Reading a minibinder interface on a Tistrella effector binding domain

The target is a Tistrella protein containing a bacterial transcription activator effector binding domain. Its site combines a helical surface, rich in glycine, alanine and aromatic residues, with loops bearing charged side chains.

Target sequence: MTDIATPPPGFSRCRSGGFAVTGLAAIVSNDDPDAIGALWGRWFAERPLEGRPCAEAATFAVYDRYQGDHSAPFRLTIGRVLVPGLAVPDGLIRIDLAAADFLVLQTAGPQPAALAAGWARIWQTLPDRAFRADFDRWPDAEPDRADIHVELRA

Starting binder, 69 residues: ISEERRRKNRELFDEAFRQVKEARRRGIPAAELFARIERLLERFRGAVDPRLLRFLRFFSSWLLEFAEQ

Structure prediction before any mutation:
């Protein structure tokens, strides 16, 4: 059941090549939204990568190091894909995401409610996920859009 | 971003976060919290990053939705 030959309604299947995200990270959980909000708040308040050349015009929220399913702690990293070869600024980390297959759900509308609804649907309808690395892609040009990428098992 | 802008960003974030957490703890109605947050954001208009203002509106809404579960 780990491969979905026909994506559920609203999802598309996409293979993503490997890439790296540099950003702020913390261990958080879905039952502690204050911790999640604090990391996002630091991102916007500190602007730690302003002015750095980025290879993507988007901000990424990466979910990895799951300690269980979506109800357990995980690492959240908020960051950007920098141009290759740049040093990692003090206080930030770099995560290398391996090439993988993803189910992609585009969310649009008032945020973060649209994103939250998308994730709630994933938790209820996709029980057989890899739980290795998932991410949201927030395009710079479309602040009300966020694309959820859920990793499929190989 | 200037050091003064970063300081103002942090000041606004810390106060907004404090108000949301206290309102949730004390059960302040959603409409009252949003009114408090809007007044706070207006005091910092022009002094902080506009993306921080947008985030803080969404953050307060998200926390209230979560608390209703």

The binder meets the site mainly through its first and third helices. All structures and outcomes here are computed, not measured, and shifts in binding reflect how a prediction model rates each variant's interface. Each step alters the best design so far, called the parent, and only a variant that outranks the parent replaces it.

Q: What does L52I/R54Y/F58I do in the binder's third helix?

A: Predicted affinity is lower. In the parent, L52 rests on target F44, R54 forms a salt bridge with target D144, and F58 lies against target Q111 and P112. Tyrosine cannot keep that charge pair, which may contribute, but the variant has no reliable bound structure to inspect.

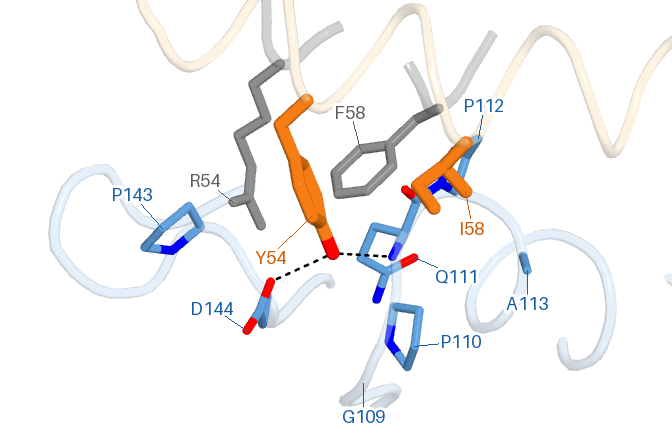
F58I and R54Y near target Q111, P112, P143 and D144, with old side chains gray, new ones orange and target residues blue. Here and below, any dashes link polar atoms that lie close in one sampled model; the text counts only contacts that most of the models share.

Q: How does R24H/F55I/W62V compare with the parent?

A: It has lower predicted affinity. Binder R24 pairs with target D34, F55 covers target G37, W40, G41 and F44, and W62 meets target P33, I36 and P112. Glycines leave room for a broad ring, so smaller side chains may fill this surface poorly, though their placement is uncertain.

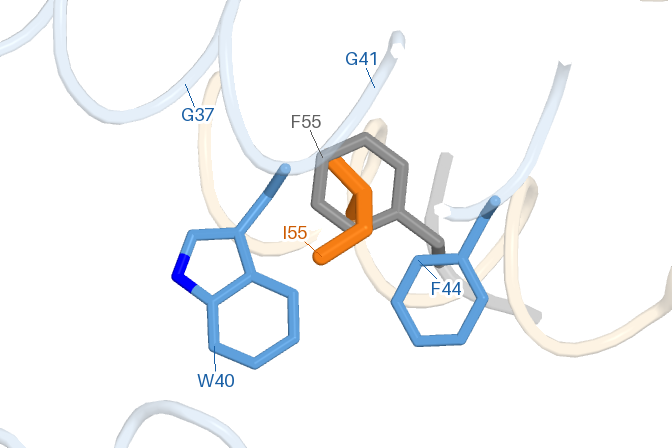
F55I beside target G37, W40, G41 and F44.

Q: What follows when F13T/F59H replaces two phenylalanines?

A: Predicted affinity falls. Binder F13 touches target A38 and G41 from the first helix, while F59 reaches target G37 from the third. The more polar replacements may cover this patch less well, but the model cannot dock the variant with confidence.

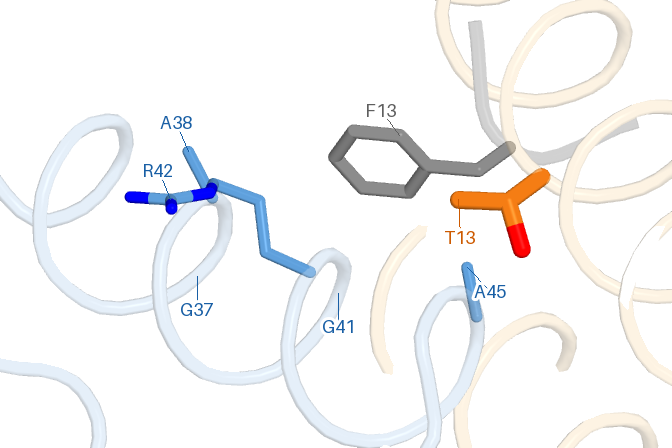
F13T near target A38, G41 and A45.

Q: What is the effect of I1M/R6K/D49N?

A: This step lowers predicted affinity. In the parent, I1 lies against target R47 and E50, R6 hydrogen bonds to the backbone of target E46, and loop residue D49 pairs with target R47. Neutralizing D49 is a plausible cost, although the new contacts are unresolved.

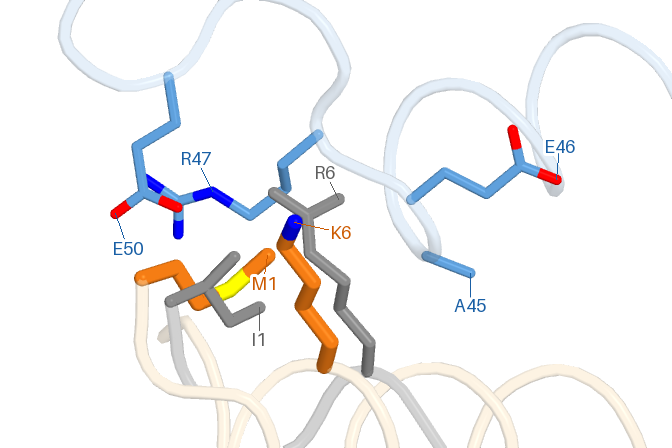
I1M and R6K near target E46, R47 and E50.

Q: What happens with R51W alone?

A: Predicted affinity is lower. Binder R51 touches target F44 but sits near the like charge of target R47. Tryptophan removes that repulsion, so its bulk or shape may be the trouble; no dependable complex is available to check.

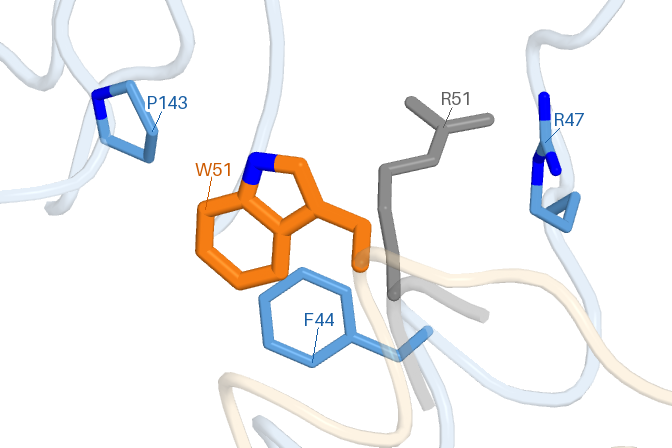
R51W among target F44, R47 and P143.

Q: How does the binder respond to F58N?

A: Predicted affinity is higher, and this variant becomes the parent. Where phenylalanine presses against target Q111 and P112, asparagine only grazes them. A small polar group may suit this partly polar edge better than a large ring, even though it makes less contact.

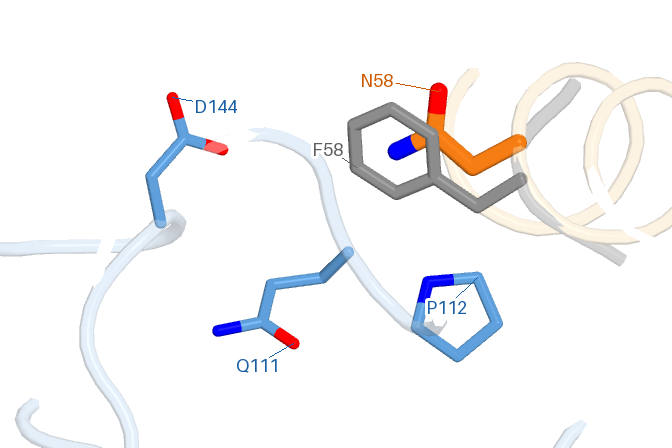
F58N beside target Q111, P112 and D144.

Q: What comes of R24N/D49Q?

A: Predicted affinity is far lower. Binder R24 and D49 form salt bridges with target D34 and R47, respectively, and neutral amides can preserve neither. Losing both anchors is a likely explanation, but the variant's binding position is uncertain and the two effects cannot be separated.

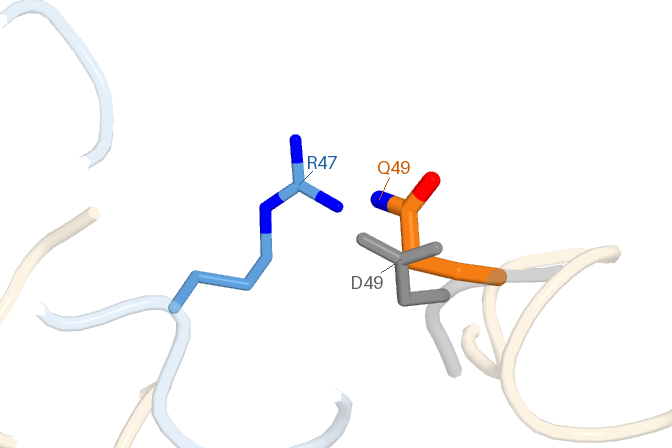
D49Q beside target R47.

Q: What does adding a hydroxyl through F59Y do?

A: It raises predicted affinity and is carried forward. Tyrosine keeps the ring's contact with target G37 and adds a hydrogen bond to target D34. The gain probably comes from acquiring a polar partner without giving up packing.

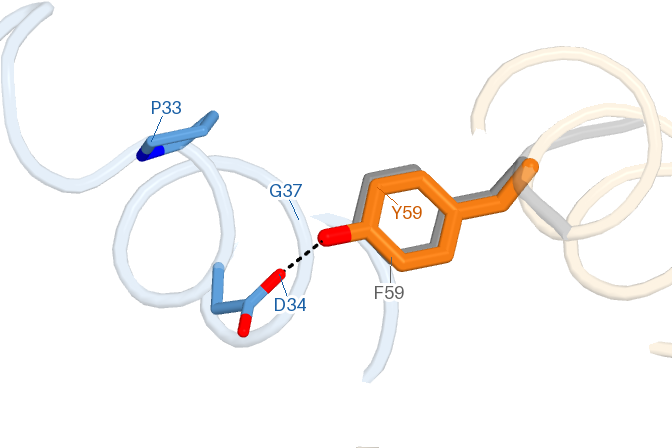
F59Y near target P33, D34 and G37.

Q: How does L52F/N58D fare?

A: Predicted affinity drops sharply. In this parent, L52 fits against target F44 and A45, and N58 hydrogen bonds to the backbone of target Q111. Phenylalanine might crowd the first spot, and aspartate puts a negative charge in place of a hydrogen bond donor at the second. Without a trustworthy structure, both ideas remain conjecture.

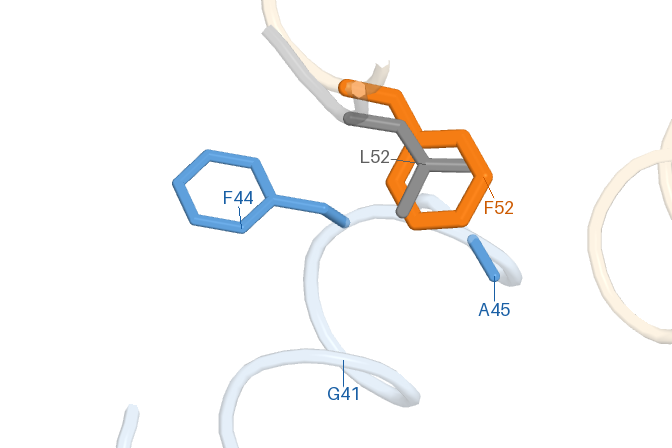
L52F beside target G41, F44 and A45.

Q: Where does N9Q/F13V/R51E leave the design?

A: Its predicted affinity is higher, and all three changes are kept. Binder Q9 retains the hydrogen bond to the backbone of target A45. V13 touches only target G41, a smaller footprint than phenylalanine's. E51 still meets target F44 but no longer sets a positive charge beside target R47. That relief may help, though no change is isolated here. Binder Y59 also gains a hydrogen bond to the backbone of target G37 and contact with target P112.

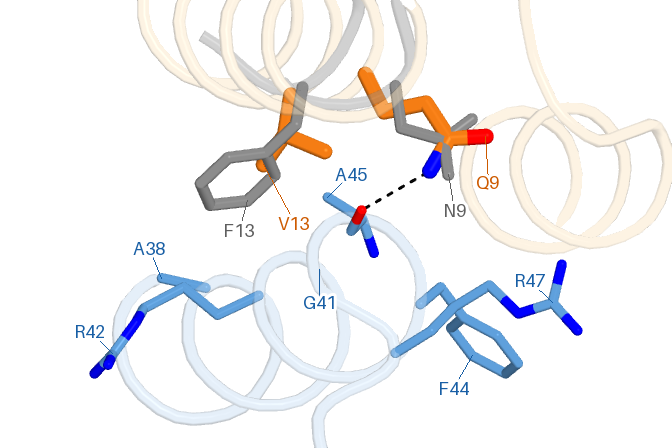
F13V and N9Q near target A38, G41, F44 and A45.

Q: What does Y59M do to this parent?

A: Predicted affinity is about the same, so tyrosine stays. Methionine gives up hydrogen bonds to the backbone of target P33 and G37, along with contact at target P112, but still lies against G37. Those bonds therefore seem dispensable when a flexible side chain covers the spot.

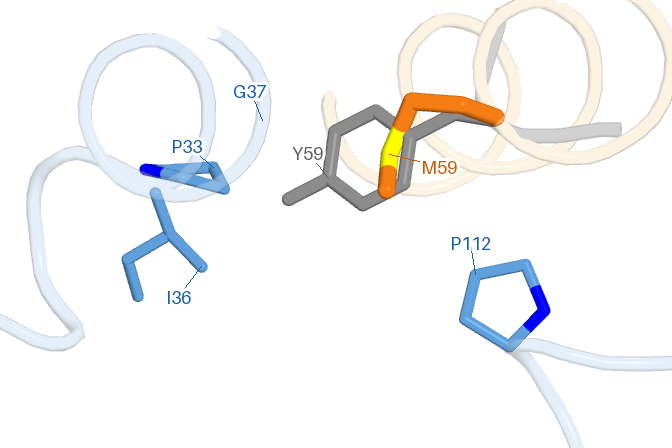
Y59M among target P33, I36, G37 and P112.

Q: And R6P, early in the first helix?

A: Predicted affinity is essentially unchanged, and the parent stands. Arginine's packing and backbone hydrogen bond at target E46 give way to a faint touch on target A45, and binder I1 loses contacts too. The contacts do not explain this tolerance.

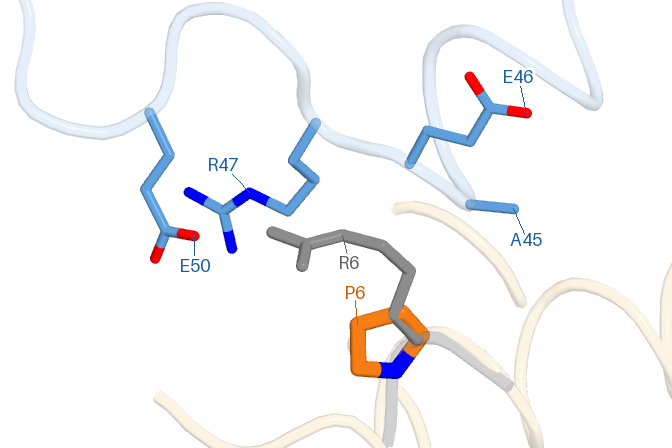
R6P near target A45, E46, R47 and E50.

Q: What results from R24K/L63Y?

A: The variant's predicted affinity is lower. Binder R24 pairs with target D34 and L63 touches target P33, whereas neither replacement holds a steady contact. Binder F55 and Y59 also lose interactions at target G37. Lysine keeps the charge but not the salt bridge, suggesting that arginine's reach and shape matter.

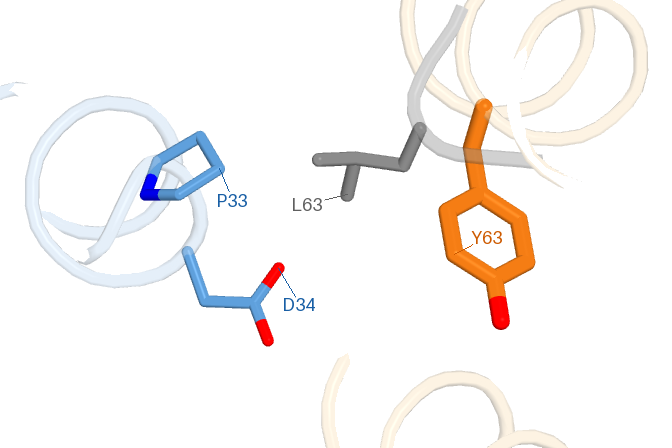
L63Y beside target P33 and D34.

Q: How does I1L at the binder's tip compare?

A: Predicted affinity holds level, and the change is not kept. Like isoleucine, leucine touches target R47 and hydrogen bonds through its own backbone to target E50, a bond that needs no particular side chain.

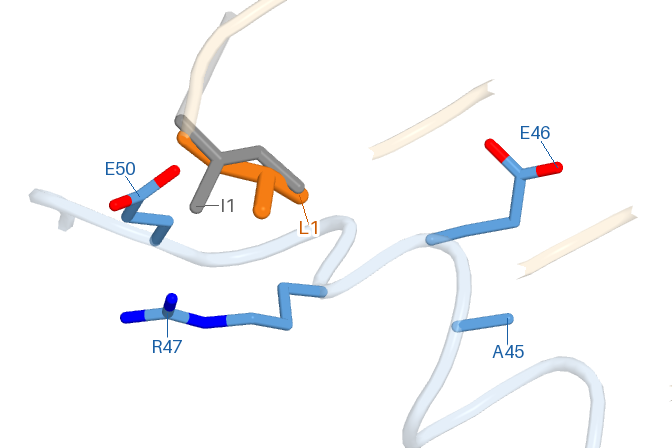
I1L near target E46, R47 and E50.

Q: What about I1M/F66L, at opposite ends of the chain?

A: Predicted affinity rises, giving a new parent. Methionine keeps isoleucine's contacts and also reaches target E46. Binder F66 has no steady contact by this stage, while L66 brushes target P33. Either change could be responsible.

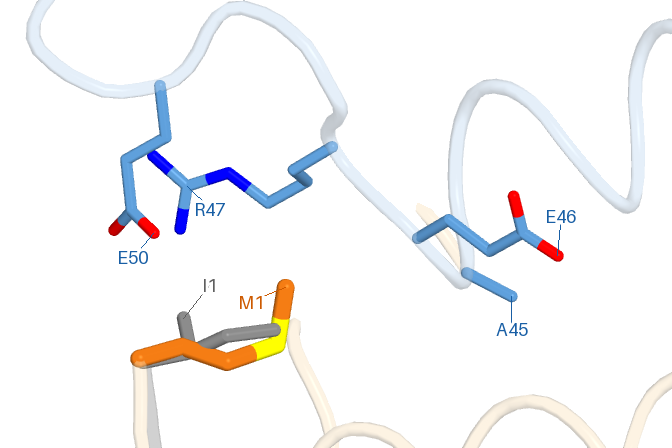
I1M beside target E46, R47 and E50.

Q: What is the outcome of Y59L?

A: Predicted affinity is lower. Leucine loses tyrosine's packing and hydrogen bonds at target P33 and G37 and scarcely reaches target P112. Binder F55 and W62 lose contacts as well. Since methionine is tolerated and reaches G37, leucine's shorter, branched shape may matter more than the missing hydroxyl.

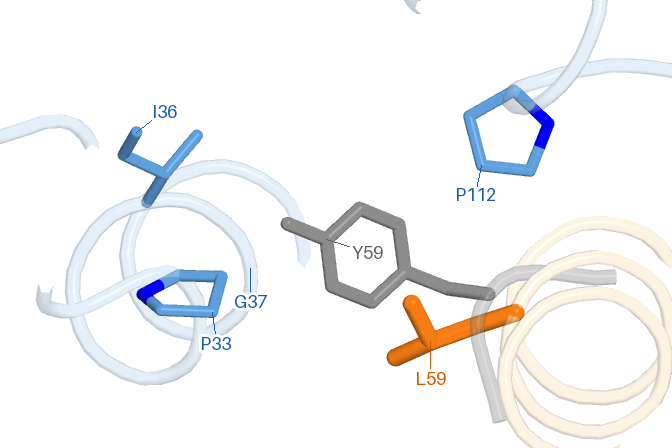
Y59L among target P33, I36, G37 and P112.

Q: How do the neighboring changes N58R/Y59N play out?

A: Together they lower predicted affinity. Binder R58 gains packing against target Q111 and a salt bridge with target D144, and E51 pairs with target R47. However, N59 hardly meets target G37, and W62 loses target P33. New charge pairs at the rim apparently fail to offset poorer central packing.

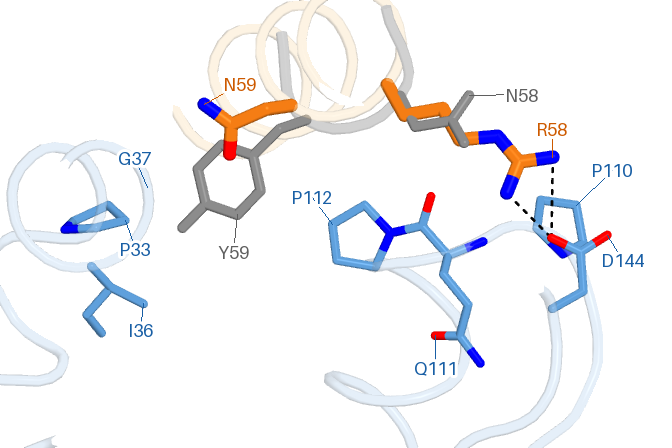
Y59N and N58R near target P33, G37, Q111 and D144.

Q: What does M1I/L33G bring?

A: Predicted affinity is higher, and both changes are kept. The restored isoleucine trades packing at target E46 for packing at target E50. Binder position 33, in the second helix, has no steady target contact as leucine or glycine. The contacts offer no clear reason for the gain.

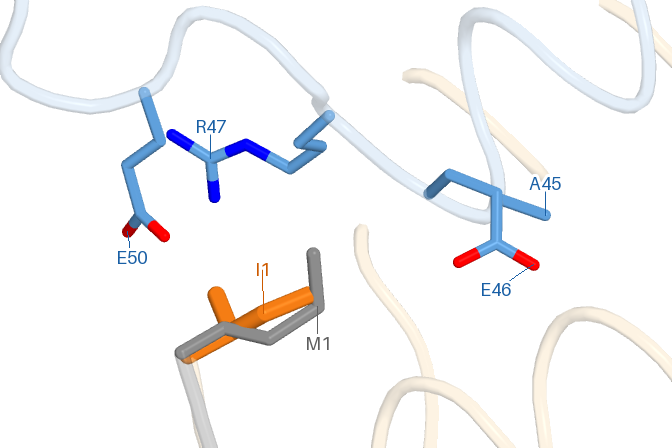
M1I beside target E46, R47 and E50.

Q: What happens with F17L in the first helix?

A: Predicted affinity is about the same, so phenylalanine remains. Leucine keeps contact with target A38 and loses target G37, suggesting that this position does not require a ring.

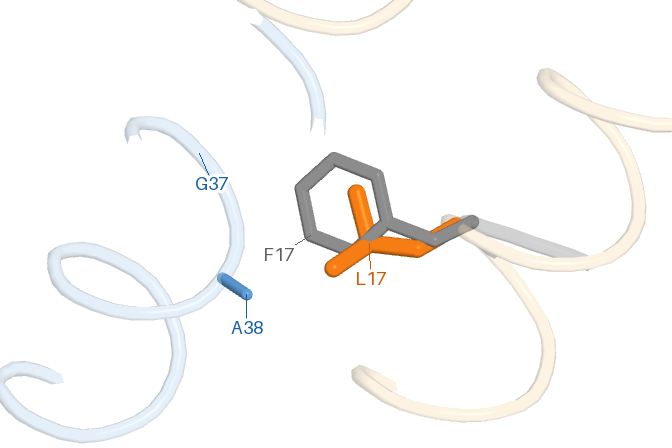
F17L beside target G37 and A38.

The best design overall comes from the M1I/L33G step. It differs from the start by N9Q/F13V/L33G/R51E/F58N/F59Y/F66L, and has far higher predicted affinity and a confidently modelled interface.

Final sequence: ISEERRRKQRELVDEAFRQVKEARRRGIPAAEGFARIERLLERFRGAVDPELLRFLRNYSSWLLELAEQ

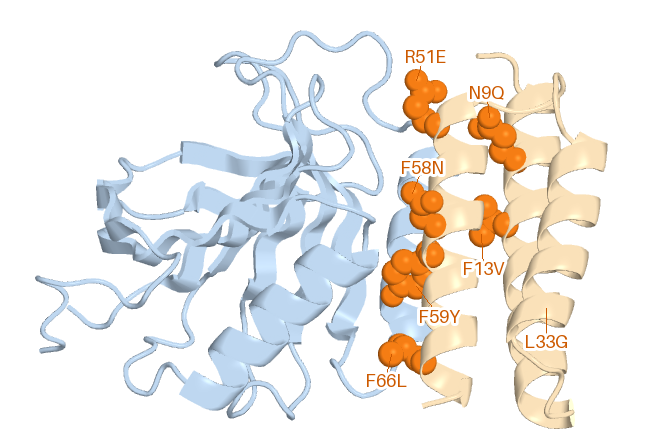
The final complex, with the target pale blue, the binder pale orange and side chains that differ from the start shown as orange spheres.

The predictions favor a binder whose third helix lays broad side chains over the target's small helical residues. Binder F55 covers target G37, W40, G41 and F44, with L52 alongside, and W62 spans target P33, P112, A113 and A116, although these positions are only altered in combinations. Position 59 has the clearest evidence: tyrosine outranks phenylalanine and leucine, while methionine roughly matches it.

Around this core, the favored design keeps salt bridges from binder R24 to target D34, D49 to target R47, R54 to target D144 and R10 to target E46. Binder position 58 prefers asparagine to phenylalanine, and glutamate is accommodated at 51. Positions 1, 6 and 17 allow some variation. The predictions argue against tryptophan at 51, against neutralizing R24 and D49 together, and against trading central packing for extra contacts at the rim.